The starting design is an 84-residue minibinder that lays its first helix across a protein-tyrosine phosphatase from Bacteroidota, with a smaller contribution from its second helix.

Target sequence: MKKILFVCLGNICRSPLAEGIMLHYIQKNNLPLIVDSAAIAPYHIGEHPDKRTIKNALSHNIDIRHLIARQFQIRDFHEFDKIYVMDNSHYEHLKKLSPHQSLFEQKVDYLMNVLYPGQNIEIPDPYYGTEKDFEQVFQMIHSACTKLIELYDKEKIISLKK

Starting binder sequence: MRKRLTEEDREKYKRFARKLRTRLRLAKLFYDFLKKYFGLDPDDPRMRRLIERFHEDEDFREKVVRLMREDPEALRAFIERYVQ

Structure prediction before any mutation:
Amino acid sequence: MKKILFVCLGNICRSPLAEGIMLHYIQKNNLPLIVDSAAIAPYHIGEHPDKRTIKNALSHNIDIRHLIARQFQIRDFHEFDKIYVMDNSHYEHLKKLSPHQSLFEQKVDYLMNVLYPGQNIEIPDPYYGTEKDFEQVFQMIHSACTKLIELYDKEKIISLKK
Amino acid sequence: MRKRLTEEDREKYKRFARKLRTRLRLAKLFYDFLKKYFGLDPDDPRMRRLIERFHEDEDFREKVVRLMREDPEALRAFIERYVQ
Repeated sequence: MKKILFVCLGNICRSPLAEGIMLHYIQKNNLPLIVDSAAIAPYHIGEHPDKRTIKNALSHNIDIRHLIARQFQIRDFHEFDKIYVMDNSHYEHLKKLSPHQSLFEQKVDYLMNVLYPGQNIEIPDPYYGTEKDFEQVFQMIHSACTKLIELYDKEKIISLKK
Repeated sequence: MRKRLTEEDREKYKRFARKLRTRLRLAKLFYDFLKKYFGLDPDDPRMRRLIERFHEDEDFREKVVRLMREDPEALRAFIERYVQ
């Protein structure tokens, strides 16, 4: 069963949204996937997602109110099959934390590289934005997550049954 | 057979994402300015209105960005009328 981790700065706006979107599709389609999310910084450990992110997700019938921010840990490099980051600062932070360069290169990638391989497109932090910016960030993450599921189906990691 | 997006689609999306990231990063700088020089809290209605205007009013945004870069004292004076 594939284990996928989503990582951002505080684990309140971007990574819990990615986790919630994936959980929605896992439950809807009974997919053999495990997902989680974590923060690289301690600012919001123990908190639920940002209220604006919760509101935006609920408008798409995705409930993330139960999620709680947690610290990224070095054992996550071993426990998860794939680790997706939102921007370059997250990528570089995990690169420094990783015990082995080959493990890092195998498991860590930008989430948007699922859609646009090799481009390292960043998902911006909507914290200082408007409701429209939260929606745009939702759309970016949702597109990457649905593409990831599509790729896993094509690679026979899961079955969506067509 | 895998679907591949065209080179043009990829470049257009990259430009969009870069513009969004840039505007949000500049909004953070403006937020930090408002907190430092005017003591505005995240919950203050004046902070919320100023951040909203920054995103929605292109002329306001361009002036704030220019002054923030070139003359922070002039930016402070410019913003003073909005925090009264």

At one end of the interface, binder residues R10, Y13 and K14 meet the target around Y116, Q119 and I121. In the middle, the binder's F16, L20 and L24 cover target residues Q136, P124 and D133, while its R21 and R23 form salt bridges with E122 and D133. At the far end, the binder's K28, Y31 and H55 engage the target loop bearing Y128. All structures here are models, and the effects on binding are estimates untested by experiment. Each variant is compared with the reference, the best design up to that point, and all changes are in the binder.

R21H with K28V gives a much poorer predicted binder. The changes remove the arginine paired with target E122 and the lysine lying against target Y128. The variant has no reliable modeled pose, so neither new contacts nor separate effects can be read.

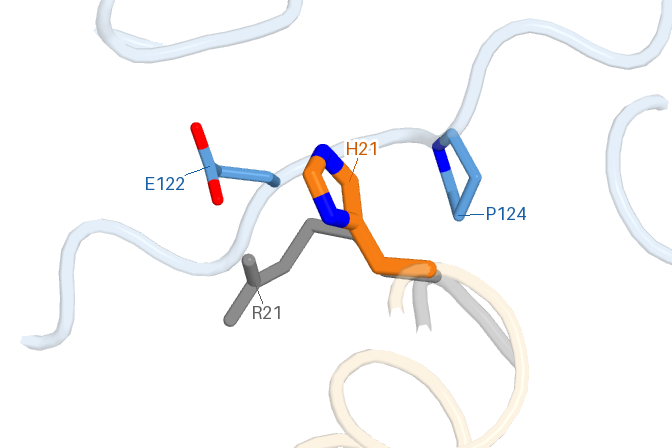
R21H beside target E122 and P124, with the old side chain in gray, the new one in orange and target residues in blue. Dashes in these pictures mark polar contacts in a single prediction; the discussion ignores those that don't recur across predictions.

R2N with L24K leaves predicted binding about the same. Loop position 2 has no lasting contact either way, and K24 gives up the leucine's contacts with target P124 and D133. The binder shifts, and new contacts from its T6 to target Y116 and its R10 to I121 may offset the losses. The starting design remains the reference.

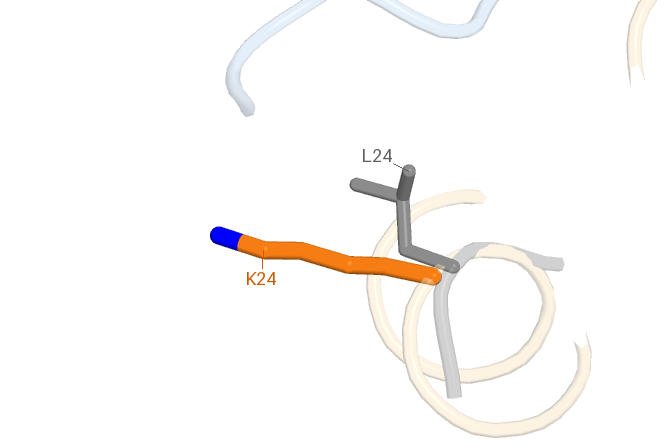
L24K, with the old binder overlaid on the new pose and no target residue near enough to draw.

Y31F makes no appreciable difference to predicted binding and is not kept. Both rings rest against target Y128, which suggests that the binder tyrosine's hydroxyl adds little.

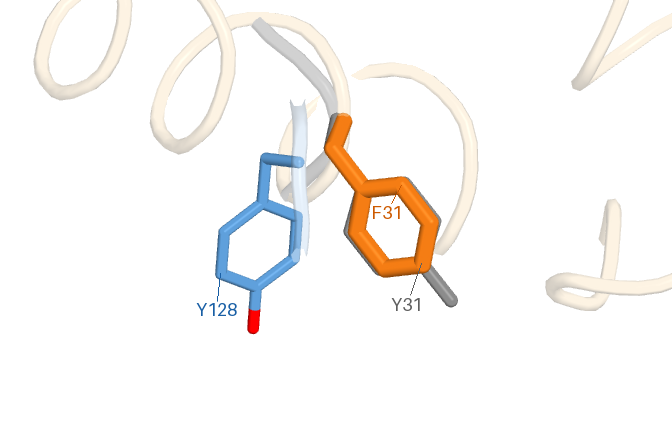
Y31F next to target Y128.

Together, F16L and R23V are predicted to impair binding. L16 retains the contact with target Q136 and adds M140, but the short, uncharged V23 cannot replace the salt bridge to D133. That loss is a plausible cause, though the pair does not isolate it.

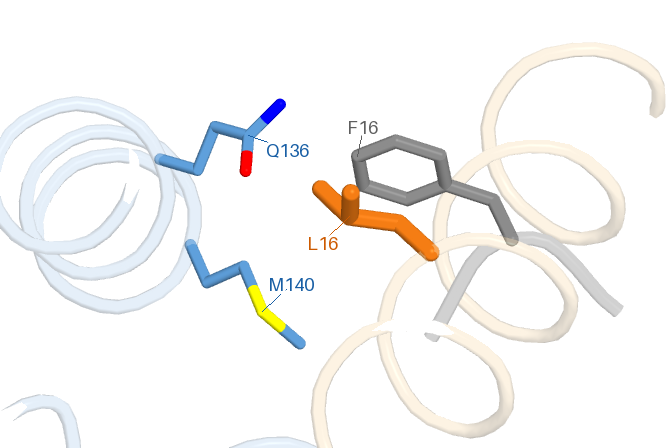
F16L with target Q136 and M140.

The variant carrying R2I and R21E is a poorer predicted binder. I2 picks up a contact with target T146. E21 still lies against target E122 and P124, but puts a negative charge beside E122 where there was a salt bridge. Repulsion probably outweighs any gain from the isoleucine.

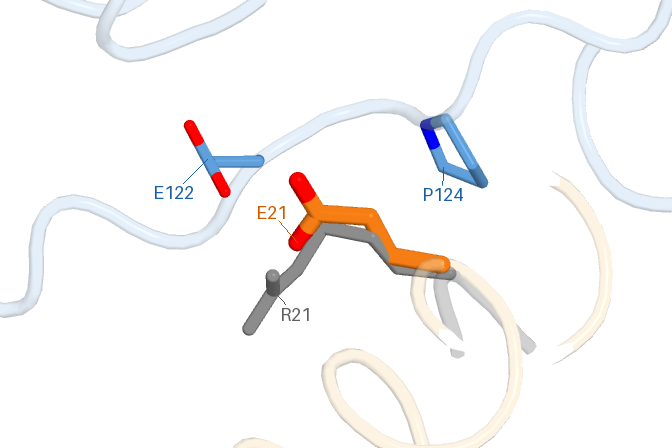
R21E with target E122 and P124.

R10G is predicted to improve binding and becomes the reference. The arginine lay against target Y116 and Q119, whereas glycine only grazes that loop. The binder's K14 moves its hydrogen bond to the backbone of Q119, and its L20 gains contact with Q136. Glycine usually costs a helix some stability, but removing bulk here may let the helix settle better.

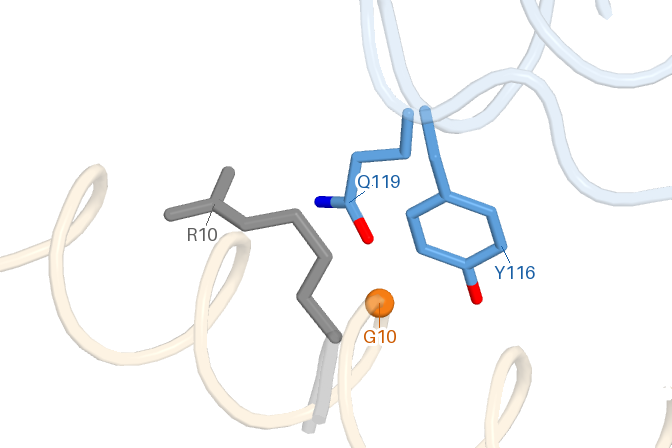
R10G with target Y116 and Q119.

K28T is predicted to impair binding severely. Lysine's long hydrocarbon stem can lie along an aromatic ring, and the short threonine loses that contact with target Y128. The binder's F16 and A17 gain contacts with P124, but K14 loses its bond to Q119 and R21 no longer rests against E122. Reach at position 28 appears to help seat the whole helix.

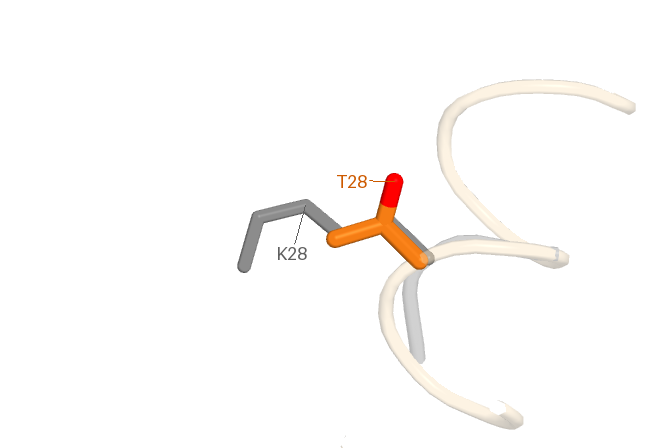
K28T, with the old binder overlaid on the new pose and no target residue within drawing range.

Combining L20M and Y31H yields a better predicted binder, and both changes enter the reference. M20 spans target P124, D133 and Q136, where leucine in the preceding reference reached P124 and Q136. H31 keeps a ring against Y128, and the binder's Y13 gains a hydrogen bond to Q136. Flexible methionine may suit this uneven surface, but the credit cannot be divided between the changes.

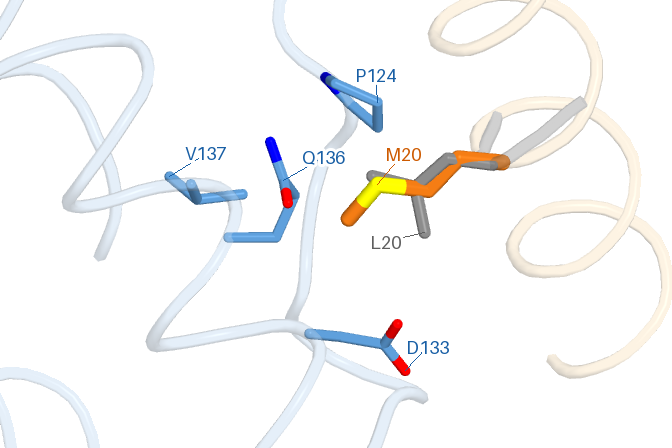
L20M among target P124, D133, Q136 and V137.

With M20F and L24Q, the design is a far poorer predicted binder. F20 touches target P126 but loses Q136. Q24 trades the leucine's contacts with P126 and D133 for D125, including a hydrogen bond to its backbone. A rigid ring may fit less well than methionine, or the polar glutamine may cover the proline poorly.

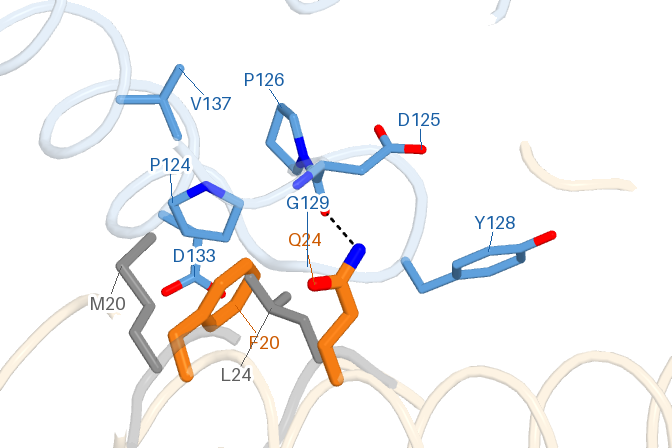
M20F and L24Q with the target's P124–P126 stretch, Y128, G129, D133 and V137.

D9N is essentially neutral for predicted binding, and the reference stands. Either side chain only brushes target Y116, so the charge seems to matter little.

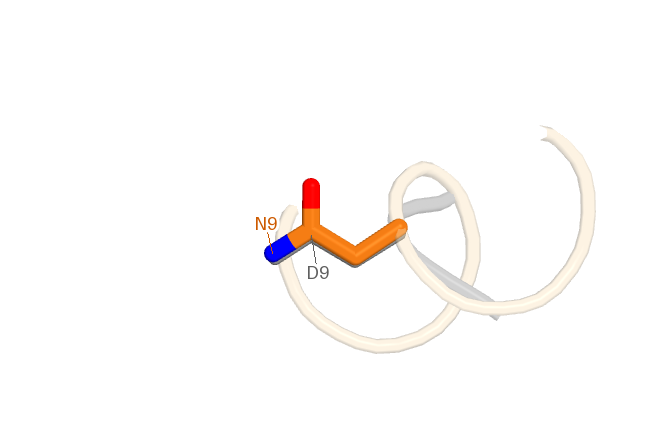
D9N, with no target residue close enough to show.

A27V sharply impairs predicted binding. Valine makes fuller contact with target Y128 than alanine did, but the binder's Y13 and M20 both lose their interactions with Q136. The branched side chain may act as a wedge, gaining a local contact at the expense of the fit farther along the helix.

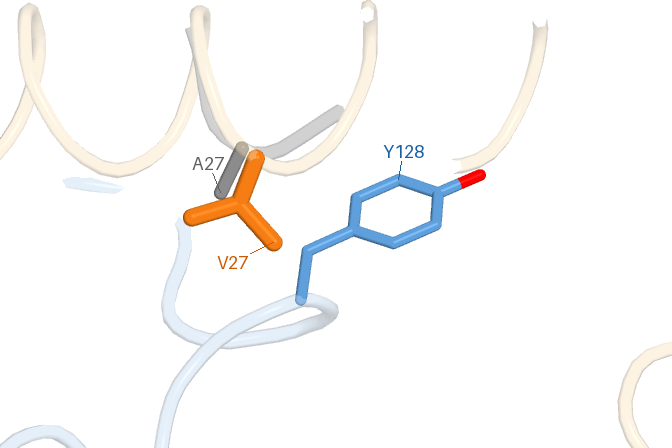
A27V beside target Y128.

R23L makes a much poorer predicted binder. The salt bridge to target D133 disappears, leucine finds no lasting contact, and the binder's Y13 loses its bond to Q136. This single change supports the idea that the missing salt bridge also hurt the variant containing R23V.

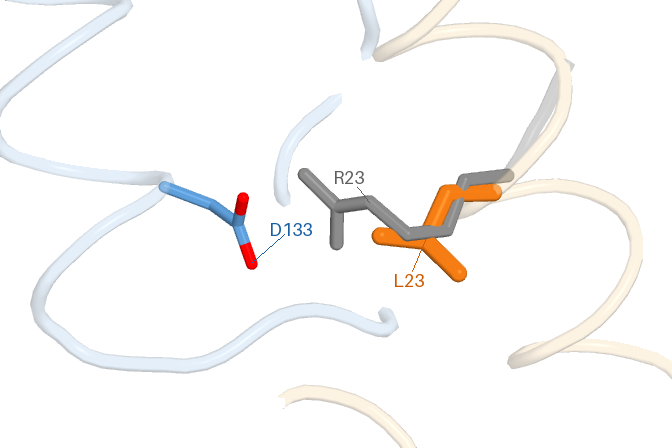
R23L and target D133.

The pair A27E and H31L is predicted to impair binding greatly. Neither new side chain holds a contact with target Y128. The binder shifts, gaining backbone hydrogen bonds from its T6 and G10 to Y116 while Y13 and M20 lose Q136. Either the larger, charged residue at 27 or the missing ring at 31 could be responsible.

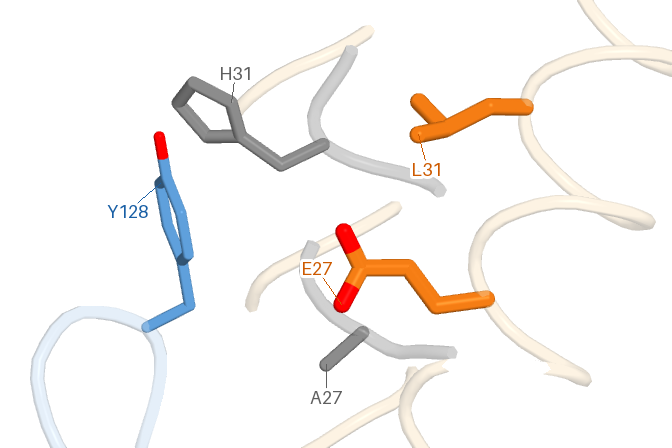
A27E and H31L around target Y128.

Y13L produces a better predicted binder and is carried forward. The tyrosine touched target M112, Y116 and M140 and hydrogen-bonded to Q136. Leucine instead sits against Y116 and I121, and the binder's D9 now meets Y116 more fully. A compact nonpolar side chain seems to suit this patch, and the bond to Q136 proves dispensable in the model.

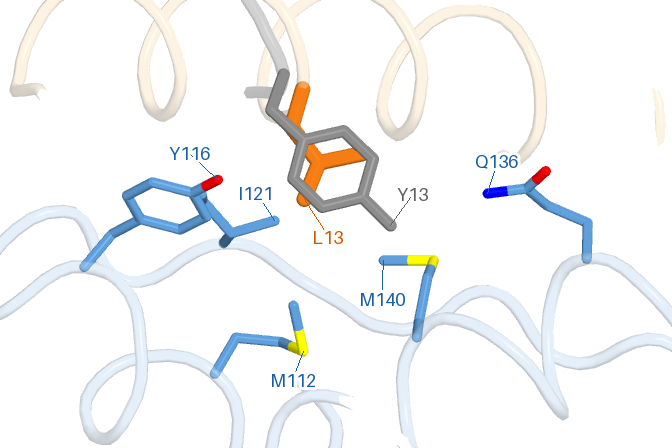
Y13L among target M112, Y116, I121, Q136 and M140.

H55F, in the second helix, is predicted to impair binding. Phenylalanine preserves the contacts with target G129 and T130 but has no ring nitrogen to hydrogen-bond with the backbone of Y128. That polar interaction is probably what favors histidine.

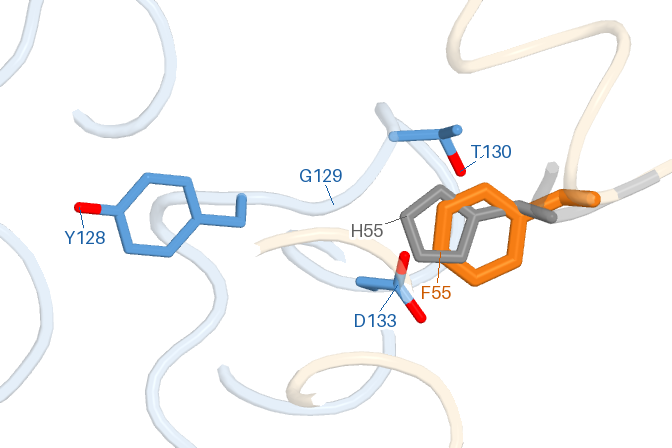
H55F with target Y128, G129, T130 and D133.

R4Y with D9N has no clear effect on predicted binding, and neither is kept. Loop position 4 makes no lasting target contact with either residue. N9 touches target Y116 more lightly than D9 did, at no evident cost.

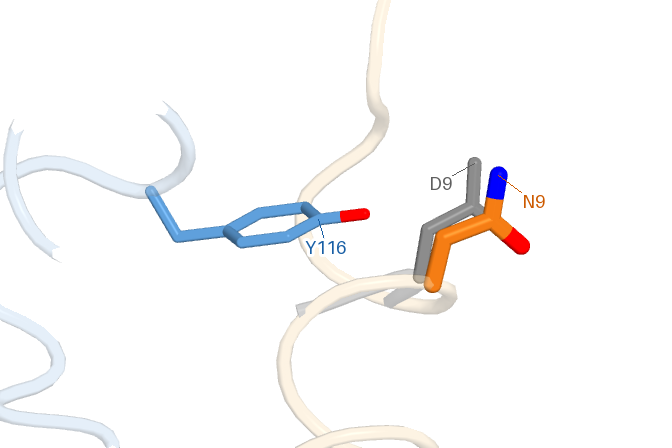
D9N near target Y116.

K14P is a poorer predicted binder. Proline still touches target I121, but the lysine's hydrogen bond to the backbone of Q119 is lost. So are the binder's D9 contact with Y116 and the bond from its E11 backbone to Q119. Proline lacks an amide hydrogen and may also distort the helix.

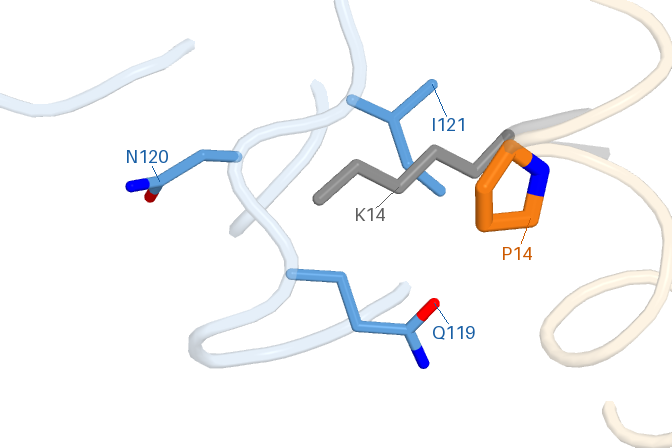
K14P with target Q119, N120 and I121.

The best design overall combines R10G, Y13L, L20M and Y31H. It is a far better predicted binder than the starting design, and its interface is modeled with confidence.

Final binder sequence: MRKRLTEEDGEKLKRFARKMRTRLRLAKLFHDFLKKYFGLDPDDPRMRRLIERFHEDEDFREKVVRLMREDPEALRAFIERYVQ

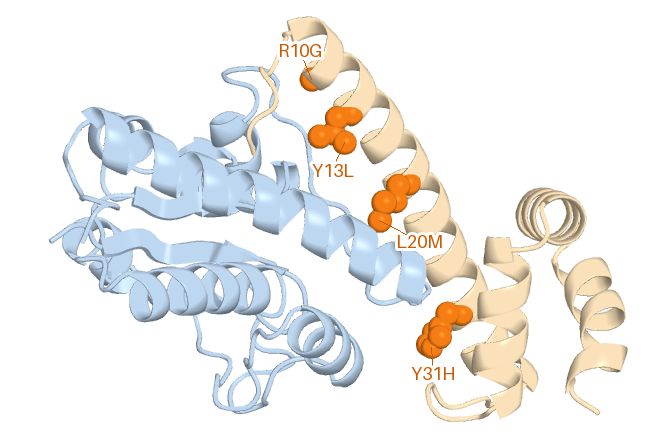
The final complex, with the target in pale blue, the binder in pale orange and the side chains changed from the start as orange spheres.

The predictions favor a binder whose first helix fits closely along the target from Y116 to Y128. Near Y116, they prefer glycine to arginine at binder position 10 and leucine to tyrosine at 13, with K14 bonding to the backbone of target Q119. In the middle, the favored design has flexible M20 across target P124, D133 and Q136, flanked by F16 and L24. Two positive side chains meet the target's acids: R23 pairs with D133, and R21 with E122, although R21 was only changed alongside other residues.

Around target Y128, the models favor a long lysine at binder position 28, a small alanine at 27, a ring at 31 and a histidine at 55 that can bond to the backbone. They disfavor a short or nonpolar replacement for R23, a short residue at 28, added bulk at 27, proline at 14 and, probably, a negative charge at 21. On this surface, an extra contact appears useful only if the rest of the helix stays well seated.